Designing a nanobody against endonuclease YncB

This site on YncB, a thermonuclease-family endonuclease from the Azotobacter group, poses a problem of mixed chemistry. Acidic and basic side chains lie close together among leucines, so a binder must cover nonpolar surface while placing its charges among neighbours of both signs. All structures and binding effects described here are computed, not measured in a laboratory.

Target: MIYRTSFAKPTTVRGSLLSVLLLLGNGQVRAEEIAGQVIDILDGDTLSLLTSDNWQIHVRLADIDAPEPSQPYSDKARKMLSTLALGKRATLKVQARDLAGRSVARLLIDGLDINREMVRHGAAWVDHDQDPPPAHLLPVEAEAKRERRGLWAQPKKDIVPPWVWSKTKRQPVQTVVSSCAGHTKAPNCLIRRLSWGPRDEAQY

Starting nanobody: QVQLVESGGALVQPGGSLRLSCAASGFTLSGSYVRWYRQAPGKEREWVAGMRMEDGETSYEDSVKGRFTISRDDARNTVYLQMNSLKPEDTAVYYCNVYFGKEYWGQGTQVTVSS

In silico complex, binder last:
């Protein structure tokens, strides 16, 4: 399901879409473009953009997948995106809205494709599960791997796709229930109630 | 060593046309972004146009769309900026910029559109 974050304030979207290629007039061949300033970097593939009408747009970078917050290289990926984008004027080429209301988009700054640069620096993976796959990014990822850039220079055990990482870490496993039945001489044998994790309000 | 040499800047009347060149030496432009910036007196340098050299994708700042066209000549390792329908507000020093993980700048060429 796709919806627009700015849907609640249609006038704001109109103000920012000065480059509006009317969907009806030019046919349905052009994606929505939105201009604004990058005001916050949340992680390696998400950021906030402020339009000239002071409307804040949450952006998910299309076609790429940065390391998850608990994953190795996550802080460096966020820093790379910050270096490339924070505080700068950008154009979004919006492809979709996701279920969280984020604009799924290509980010252009001074003609530079930031999504592509994240892959080229080894700060993000190409999203291989798309159909069609983002073919223009596959060679860029291959070069980053070959040159051992960024995340590709890590030990092999740490080079794990974010979507694999999310599967192995997605569910908070309740506190491990230690069973004394398997080993009666364990010195700290303790049965713990499975519980919800202690730090559930780090940050949204 | 990398050098970028802009040329083609001149004095022109409003409505006129100019073609700027950015010739690179010591570096092949393929795989880079070639960008044009301009700086008017007393103003910050601003991006004008760019080309991703890998596939030729171009982009333009809104005020120059439809008037300016970026193109390439790979045999000469050169990128051009064709500027049509020039206005007095296009008066500036125009700079070539090459981005390939690092930035390289030329020294600029003066464009003056006199009213």
């Amino acid at each position: 399901m796709i919806y627009r974050t700015s849907f609640a304030k249609p006038t704001t979207v109109r103000g920012s879409l000065l480059s509006v290629l009317l969907l009806l007039g030019n046919g349905q061949v052009r994606a929505e473009e939105i201009a604004g300033q990058v005001i916050d970097i949340l992680d390696g593939d998400t950021l906030s953009l402020l339009t000239s009408d002071n409307w804040q747009i949450h952006v998910r970078l299309a076609d790429i997948d940065a390391p998850e917050p608990s994953q190795p290289y996550s802080d460096k990926a966020r820093k790379m995106l910050s270096t490339l984008a924070l505080g700068k004027r950008a154009t979004l080429k919006v492809q979709a809205r996701d279920l969280a209301g984020r604009s799924v988009a290509r980010l252009l700054i001074d003609g530079l494709d930031i999504n592509r640069e994240m892959v080229r620096h080894g700060a993000a993976w190409v999203d291989h599960d798309q159909d069609p796959p983002p073919a223009h990014l596959l060679p860029v990822e291959a070069e980053a791997k070959r040159e051992r850039r960024g995340l590709w220079a890590q030990p092999k055990k740490d080079i794990v796709p974010p979507w694999v990482w999310s599967k192995t870490k997605r569910q908070p496993v309740q506190t491990v229930v230690s069973s004394c039945a398997g080993h009666t001489k364990a010195p700290n044998c303790l049965i713990r109630r499975l519980s919800w994790g202690p730090r559930d309000e780090a940050q949204y | 060593q990398v050098q970028l040499v802009e040329s083609g800047g001149a004095l022109v009347q409003p409505g006129g046309s100019l073609r700027l060149s950015c010739a690179a030496s010591g570096f092949t432009l393929s795989g880079s972004y070639v960008r044009w910036y301009r700086q008017a007196p007393g103003k910050e340098r601003e991006w004008v146009a760019g080309m991703r050299m890998e596939d030729g994708e171009t982009s333009y700042e809104d005020s120059v769309k439809g008037r300016f066209t970026i193109s390439r000549d790979d045999a000469r390792n050169t990128v051009y900026l064709q500027m049509n329908s020039l206005k007095p507000e296009d008066t500036a020093v125009y700079y070539c910029n090459v981005y390939f993980g690092k930035e390289y700048w030329g020294q600029g060429t003066q464009v003056t559109v006199s009213s």

Residues are numbered sequentially along each chain, not by an antibody scheme. In the starting model, the binder's framework residues Tyr37 and Trp47 grip the target's loop at Asp110, while the binding loops CDR1, CDR2 and CDR3 meet this loop and a nearby helix. Every change is made to the binder, starting from the best design so far, called the template.

Trial 1. Arg35 in CDR1 only grazes the target's Ile109, Asp110 and Leu112. After changing Arg35 to Ser, how does the binder compare with the template? Prediction: it binds far worse. No reliable binding arrangement emerges. Such light contacts hardly explain the loss, though a long, positive side chain may suit the surroundings of Asp110.

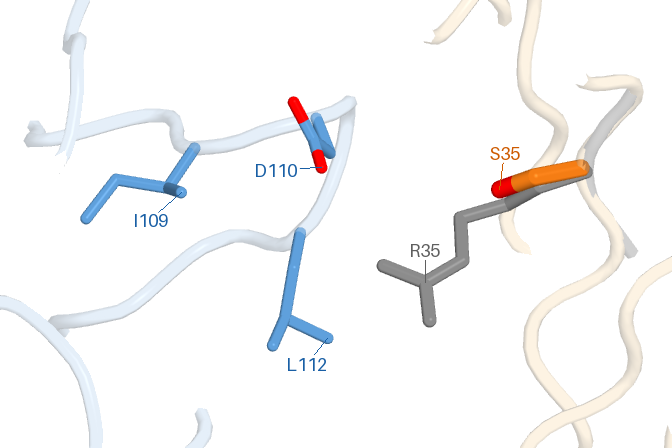
Arg35 to Ser, laid onto the template's pose near Ile109, Asp110 and Leu112, with the old side chain gray, the new one orange and target residues blue. Here and below, any dashes link polar atoms that lie close in one sampled model; some don't hold up in repeat predictions, and the text doesn't count them.

Trial 2. Arg52 in CDR2 forms a salt bridge with the target's Asp113 but lies near its positive Arg106 and Arg116. Could changing Arg52 to Glu weaken the interaction? Prediction: yes, greatly. The binder finds no convincing position. In this template, facing Asp113 with a like charge may cost more than the target's arginines repay.

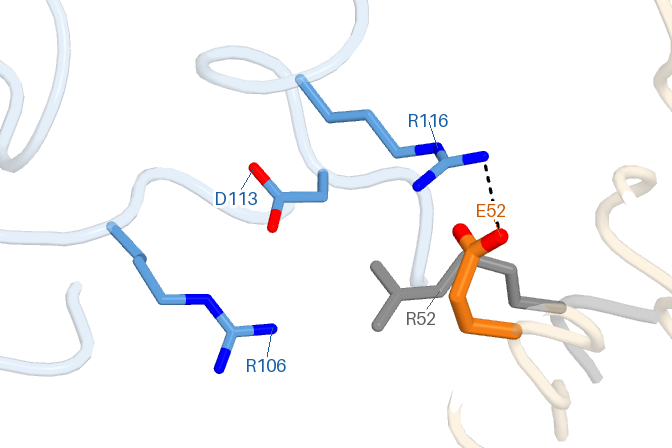
Arg52 to Glu, with the target's Arg106, Asp113 and Arg116.

Trial 3. Phe100 in CDR3 brushes the target's Arg120. With Phe100 changed to Tyr, would the nanobody hold the target more or less tightly than the template does? Prediction: more tightly. Tyr100 still only brushes Arg120, and the binder's Tyr99 loses its hydrogen bond to the target's Glu117, so the contacts do not explain the gain. This variant becomes the template.

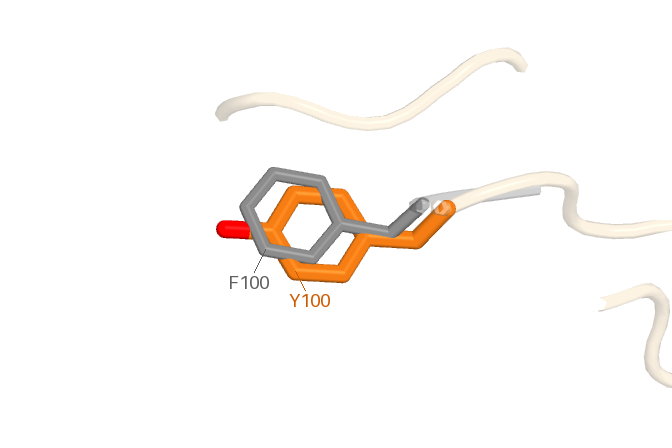
Phe100 to Tyr, with no target residue close enough to draw.

Trial 4. Arg52 now packs against the target's Arg116 as well as pairing with Asp113. True or false: changing Arg52 to Asp has little effect on binding. Prediction: false; binding deteriorates sharply. The complex cannot be modelled with confidence. As with Glu, an acid alone seems unable to replace Arg52 in these surroundings.

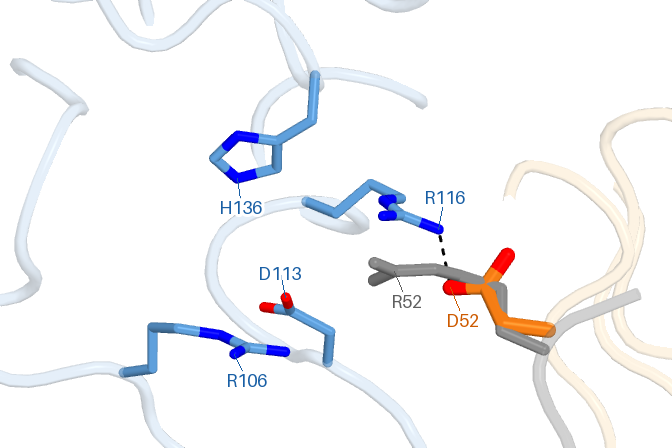
Arg52 to Asp, with the target's Arg106, Asp113, Arg116 and His136.

Trial 5. In this template, Arg35 hydrogen-bonds to the backbone of the target's Asp110. How does the binder fare after changing Arg35 to Asn? Prediction: it binds much worse. No dependable pose is found. Asn can donate hydrogen bonds but, like Ser, it probably lacks the reach or charge needed here.

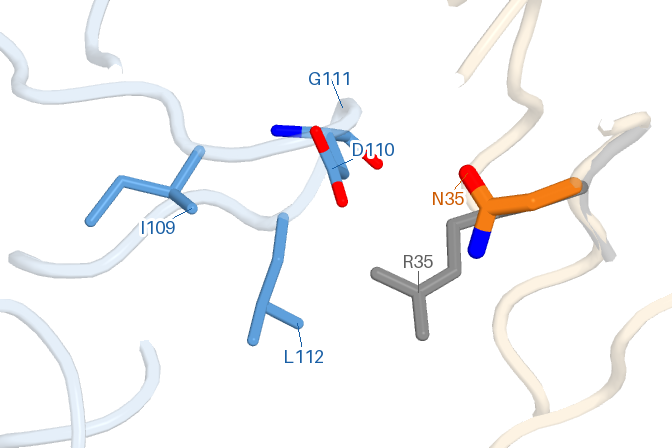
Arg35 to Asn, laid onto the template's pose beside target residues Ile109 to Leu112.

Trial 6. Arg52 still pairs with the target's Asp113, close to Arg106 and Arg116. Could changing Arg52 to His weaken binding? Prediction: yes, by a wide margin. His52 packs against Leu112 and Asp113 and hydrogen-bonds to the Asp113 backbone. The binder's Tyr33 trades its bond to that backbone for bonds to the backbones of Asp110 and Gly111, and Arg35 loses its bond to Asp110. These rearranged contacts apparently fail to replace the salt bridge.

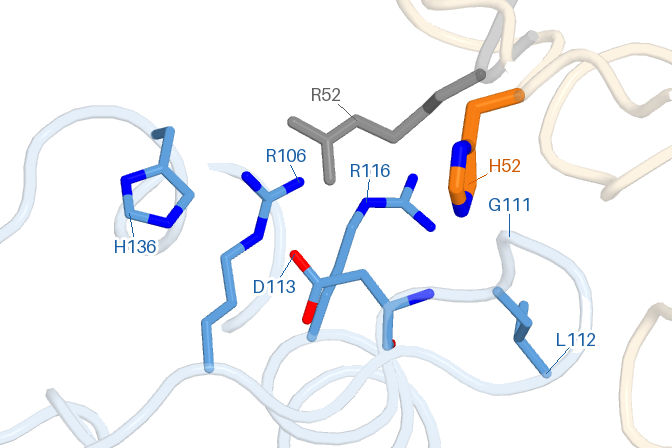
Arg52 to His, with target residues including Leu112, Asp113 and Arg116.

Trial 7. Tyr33 in CDR1 rests on the target's Gly111 and Leu112 and hydrogen-bonds to the Asp113 backbone. Would changing Tyr33 to Thr improve or impair binding? Prediction: neither; it stays about the same. Thr33 keeps only the Leu112 contact, while the binder's Tyr100 settles against the target's Arg120. The ring at position 33 seems dispensable, but the template keeps it.

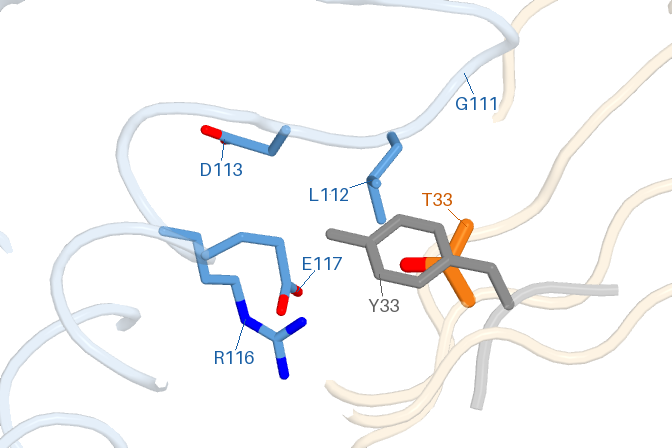
Tyr33 to Thr, with target residues including Gly111, Leu112 and Asp113.

Trial 8. Tyr33 therefore still lies against the target's Gly111 and Leu112. True or false: changing Tyr33 to Trp makes little difference. Prediction: false; binding is far worse. The model gives no trustworthy placement. Since the smaller Thr is tolerated, the larger indole ring may crowd the target's loop.

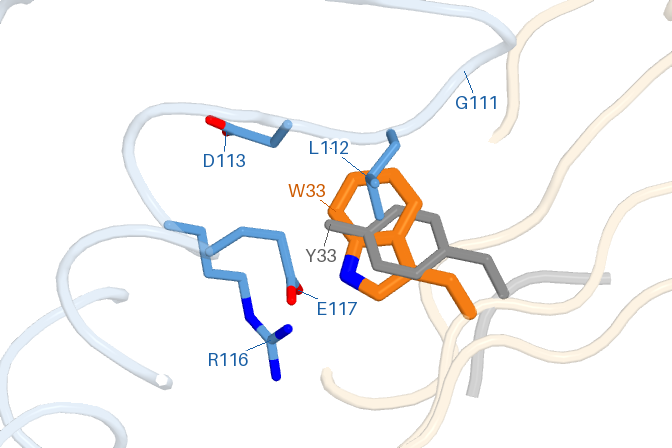
Tyr33 to Trp, with target residues including Gly111, Leu112 and Asp113.

Trial 9. Tyr99 in CDR3 packs against the target's Leu112. How does changing Tyr99 to Leu affect binding? Prediction: it becomes much weaker. Leu99 also touches Leu112, but the binder's Arg35 loses its bond to the Asp110 backbone. Nonpolar contact alone seems insufficient, and the shape of Tyr may help seat the binder.

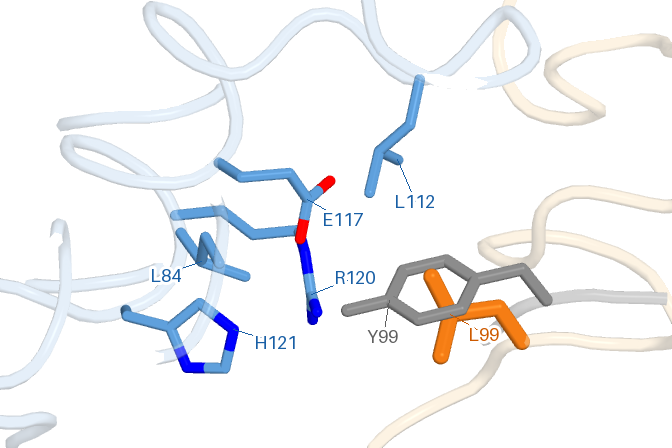
Tyr99 to Leu, with target residues including Leu112, Glu117 and His121.

Trial 10. In CDR2, Glu57 pairs with the target's Arg106 near the like-charged Asp113, and Ser59 grazes Gly111; Tyr99 rests on Leu112. Could changing Glu57 to Leu, Ser59 to Asp and Tyr99 to Ile together weaken binding? Prediction: yes, severely. No credible pose results. Losing a salt bridge, adding an acid near an acidic loop or removing the ring could each contribute.

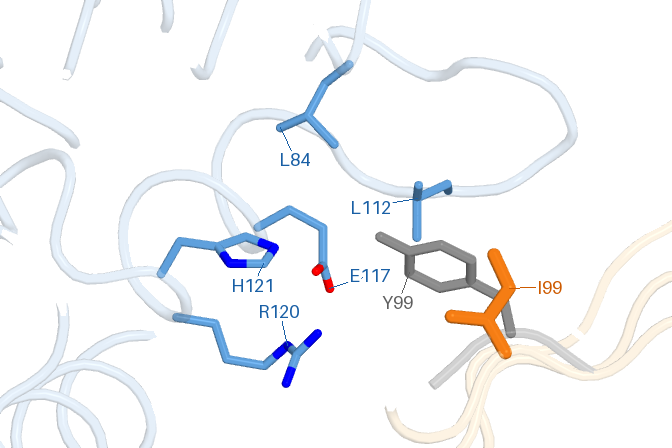
Tyr99 to Ile, laid onto the template's pose near the target's Leu112, Glu117 and His121.

Trial 11. Tyr33 lies on the target's Gly111 and Leu112, Arg52 pairs with Asp113, and Gly101 in CDR3 barely reaches Arg120. Would a variant combining Tyr33 to Thr, Arg52 to Asp and Gly101 to Leu bind more strongly or more weakly than the template? Prediction: more strongly. Thr33 touches Leu112, Asp52 forms a salt bridge with Arg116, and Leu101 packs against Arg120, His121 and Arg149.

Elsewhere, the binder's Gly31 backbone and Glu54 engage Arg120, and its Glu57 gains a salt bridge with Lys93 and no longer sits near Asp113. Arg35 loses its bond to the Asp110 backbone, and Trp47 leaves Gly111. Alone, Thr33 is neutral and Asp52 harmful in the predictions, so context evidently matters. Leu101 may supply an anchor, but it is never added alone. All three changes enter the template.

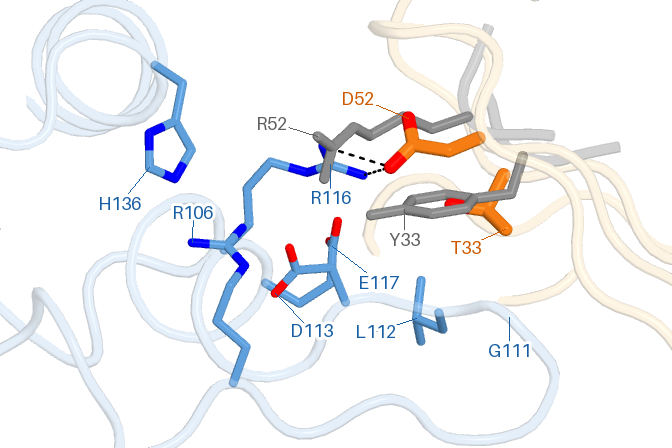
Tyr33 to Thr and Arg52 to Asp, with target residues including Leu112, Asp113 and Arg116.

Trial 12. Glu54 in CDR2 packs against the target's Arg116 and forms salt bridges with it and Arg120. True or false: changing Glu54 to Gly has little effect. Prediction: false; binding improves. Gly54 makes no lasting contact, so the contacts do not account for this. Exposed salt bridges can be worth little, and glycine may let the loop turn more easily. Gly54 joins the template.

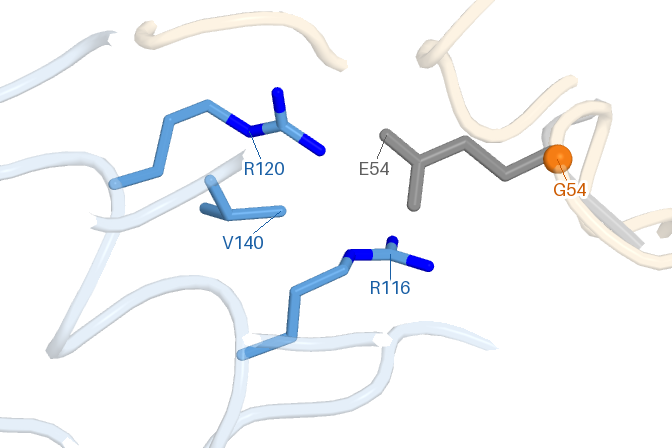
Glu54 to Gly, with the target's Arg116, Arg120 and Val140.

Trial 13. Tyr99 now packs against the target's Leu112 and Glu117 and hydrogen-bonds to His121. After changing Tyr99 to Leu in this setting, how does the binder compare? Prediction: it binds far worse. The binder shifts, placing Leu99 against His121 and Arg149, and its Tyr100 backbone bonds to His121. Its Gly31, Thr33 and Arg35 lose their respective holds on Arg120, Arg116 and Asp110. Again, Tyr99 seems to help position the whole interface.

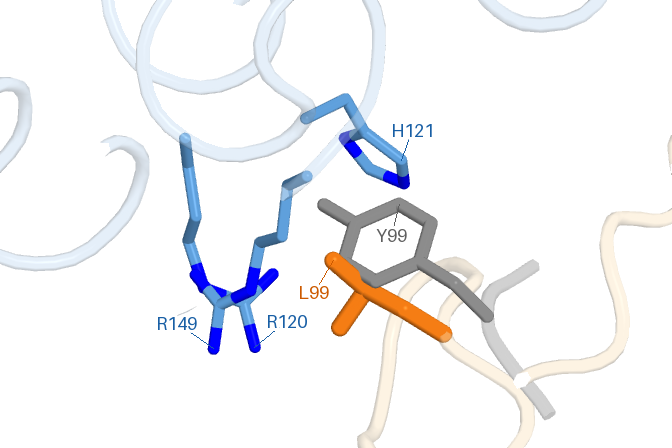
Tyr99 to Leu, with the old binder laid onto the new pose near the target's Arg120, His121 and Arg149.

Trial 14. The backbone of Gly31 in CDR1 bonds to the target's Arg120, Thr33 touches Leu112 and hydrogen-bonds to Arg116, and Asp52 pairs with Arg116. Could changing Gly31 to Ser, Thr33 to Pro and Asp52 to Ser weaken the interaction? Prediction: yes, drastically. The binder has no well-defined position. Removing the hydroxyl and charge that hold Arg116 is a plausible cause, though the changes cannot be separated.

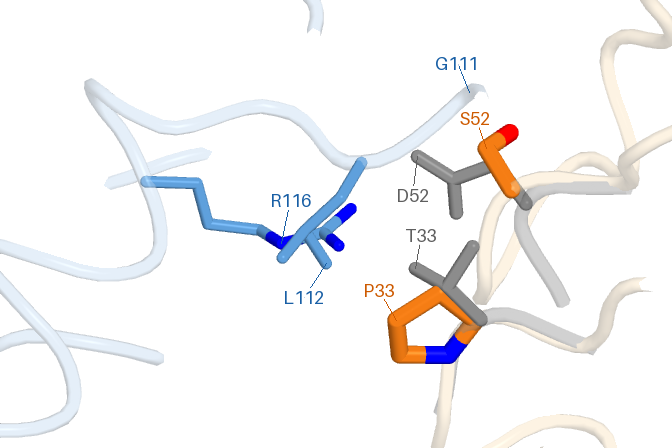
Thr33 to Pro and Asp52 to Ser, laid onto the template's pose near the target's Gly111, Leu112 and Arg116.

Trial 15. Gly31 bonds to the target's Arg120, Tyr99 spans Leu112, Glu117 and His121, and Leu101 lies on Arg120, His121 and Arg149. Would changing Gly31 to Met, Tyr99 to Phe and Leu101 to Phe tighten or loosen the binder's hold on the target? Prediction: it loosens. In a shifted pose, Met31 meets Glu147 and Arg149, Phe99 meets Met80, Thr83, Leu84 and His121, and Phe101 meets Met80, His121 and Arg149. The binder's Thr33 swaps Arg116 for Glu117, and its Arg35 bonds to the Ile109 and Asp110 backbones, but its Glu57 loses Lys93 and Arg106. The new contacts apparently fail to repay those lost.

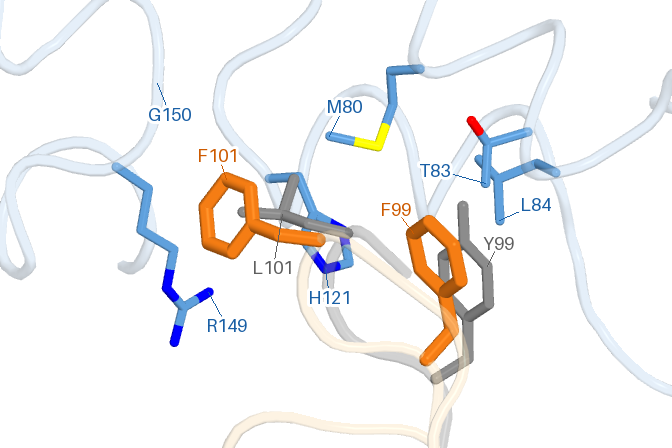
Tyr99 to Phe and Leu101 to Phe, with the old binder laid onto the new pose near target residues including Met80, Leu84 and His121.

Trial 16. Leu101 remains against the target's Arg120, His121 and Arg149. True or false: changing Leu101 to Glu hardly alters binding. Prediction: false; binding falls steeply. Glu101 packs and forms a salt bridge with Arg149, but leaves Arg120 and His121 and approaches the target's negative Glu143. Despite its arginines, this patch seems to prefer nonpolar packing.

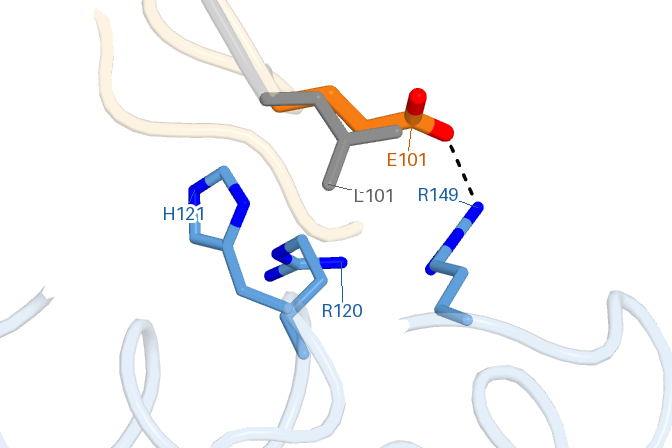
Leu101 to Glu, with the target's Arg120, His121 and Arg149.

Trial 17. Thr33 touches the target's Leu112 and Arg116, while Tyr99 and Leu101 cover the surface around His121. How does the binder fare after changing Thr33 to Val, Tyr99 to Trp and Leu101 to Val? Prediction: it binds much worse. No reliable pose appears. Lost hydroxyls, a bulkier ring and a shorter side chain at 101 are all possible causes.

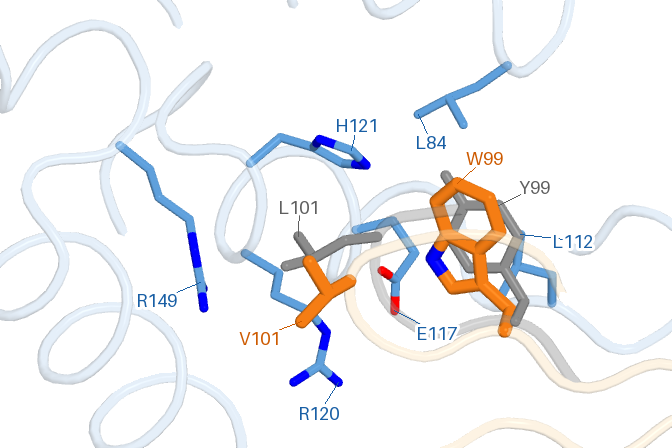
Tyr99 to Trp and Leu101 to Val, laid onto the template's pose near target residues including Leu112, His121 and Arg149.

The best design comes from trial 12 and carries Tyr33 to Thr, Arg52 to Asp, Glu54 to Gly, Phe100 to Tyr and Gly101 to Leu. It is predicted to bind far better than the start, with a confidently modelled interface.

Final nanobody: QVQLVESGGALVQPGGSLRLSCAASGFTLSGSTVRWYRQAPGKEREWVAGMDMGDGETSYEDSVKGRFTISRDDARNTVYLQMNSLKPEDTAVYYCNVYYLKEYWGQGTQVTVSS

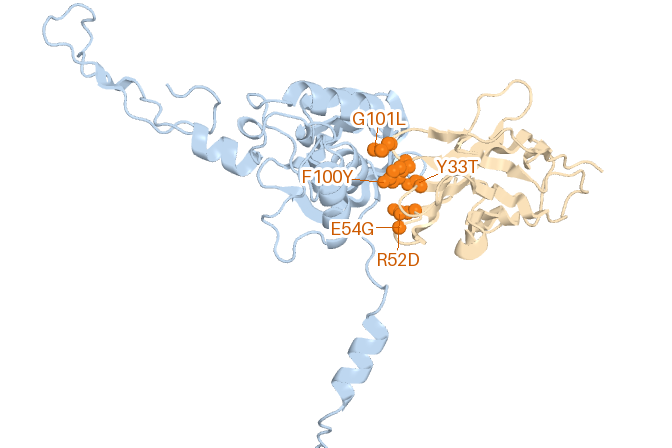
The final complex, with the target pale blue, the binder pale orange and side chains that differ from the start as orange spheres.

What does this target want from a binder? At its Asp110, the predictions favor a long, basic Arg35 alongside Tyr37 and Trp47, which pack and hydrogen-bond there but are never varied. At its Arg116, they favor a small hydroxyl-bearing Thr33 and an acidic Asp52, a pairing seen to succeed only with Leu101. The binder's acidic Glu57 meets Lys93 and Arg106, its Gly31 backbone meets Arg120, and position 54 does better without a side chain.

In CDR3, the predictions favor Tyr99 across the target's Leu112, Glu117 and His121, Tyr100 packing on Arg120 and hydrogen-bonding to Glu143, and nonpolar Leu101 against Arg120, His121 and Arg149. They disfavor short polar residues at 35, Trp at 33, an acid at 101, replacing Arg52 on its own, and every variant tried that lacks Tyr99.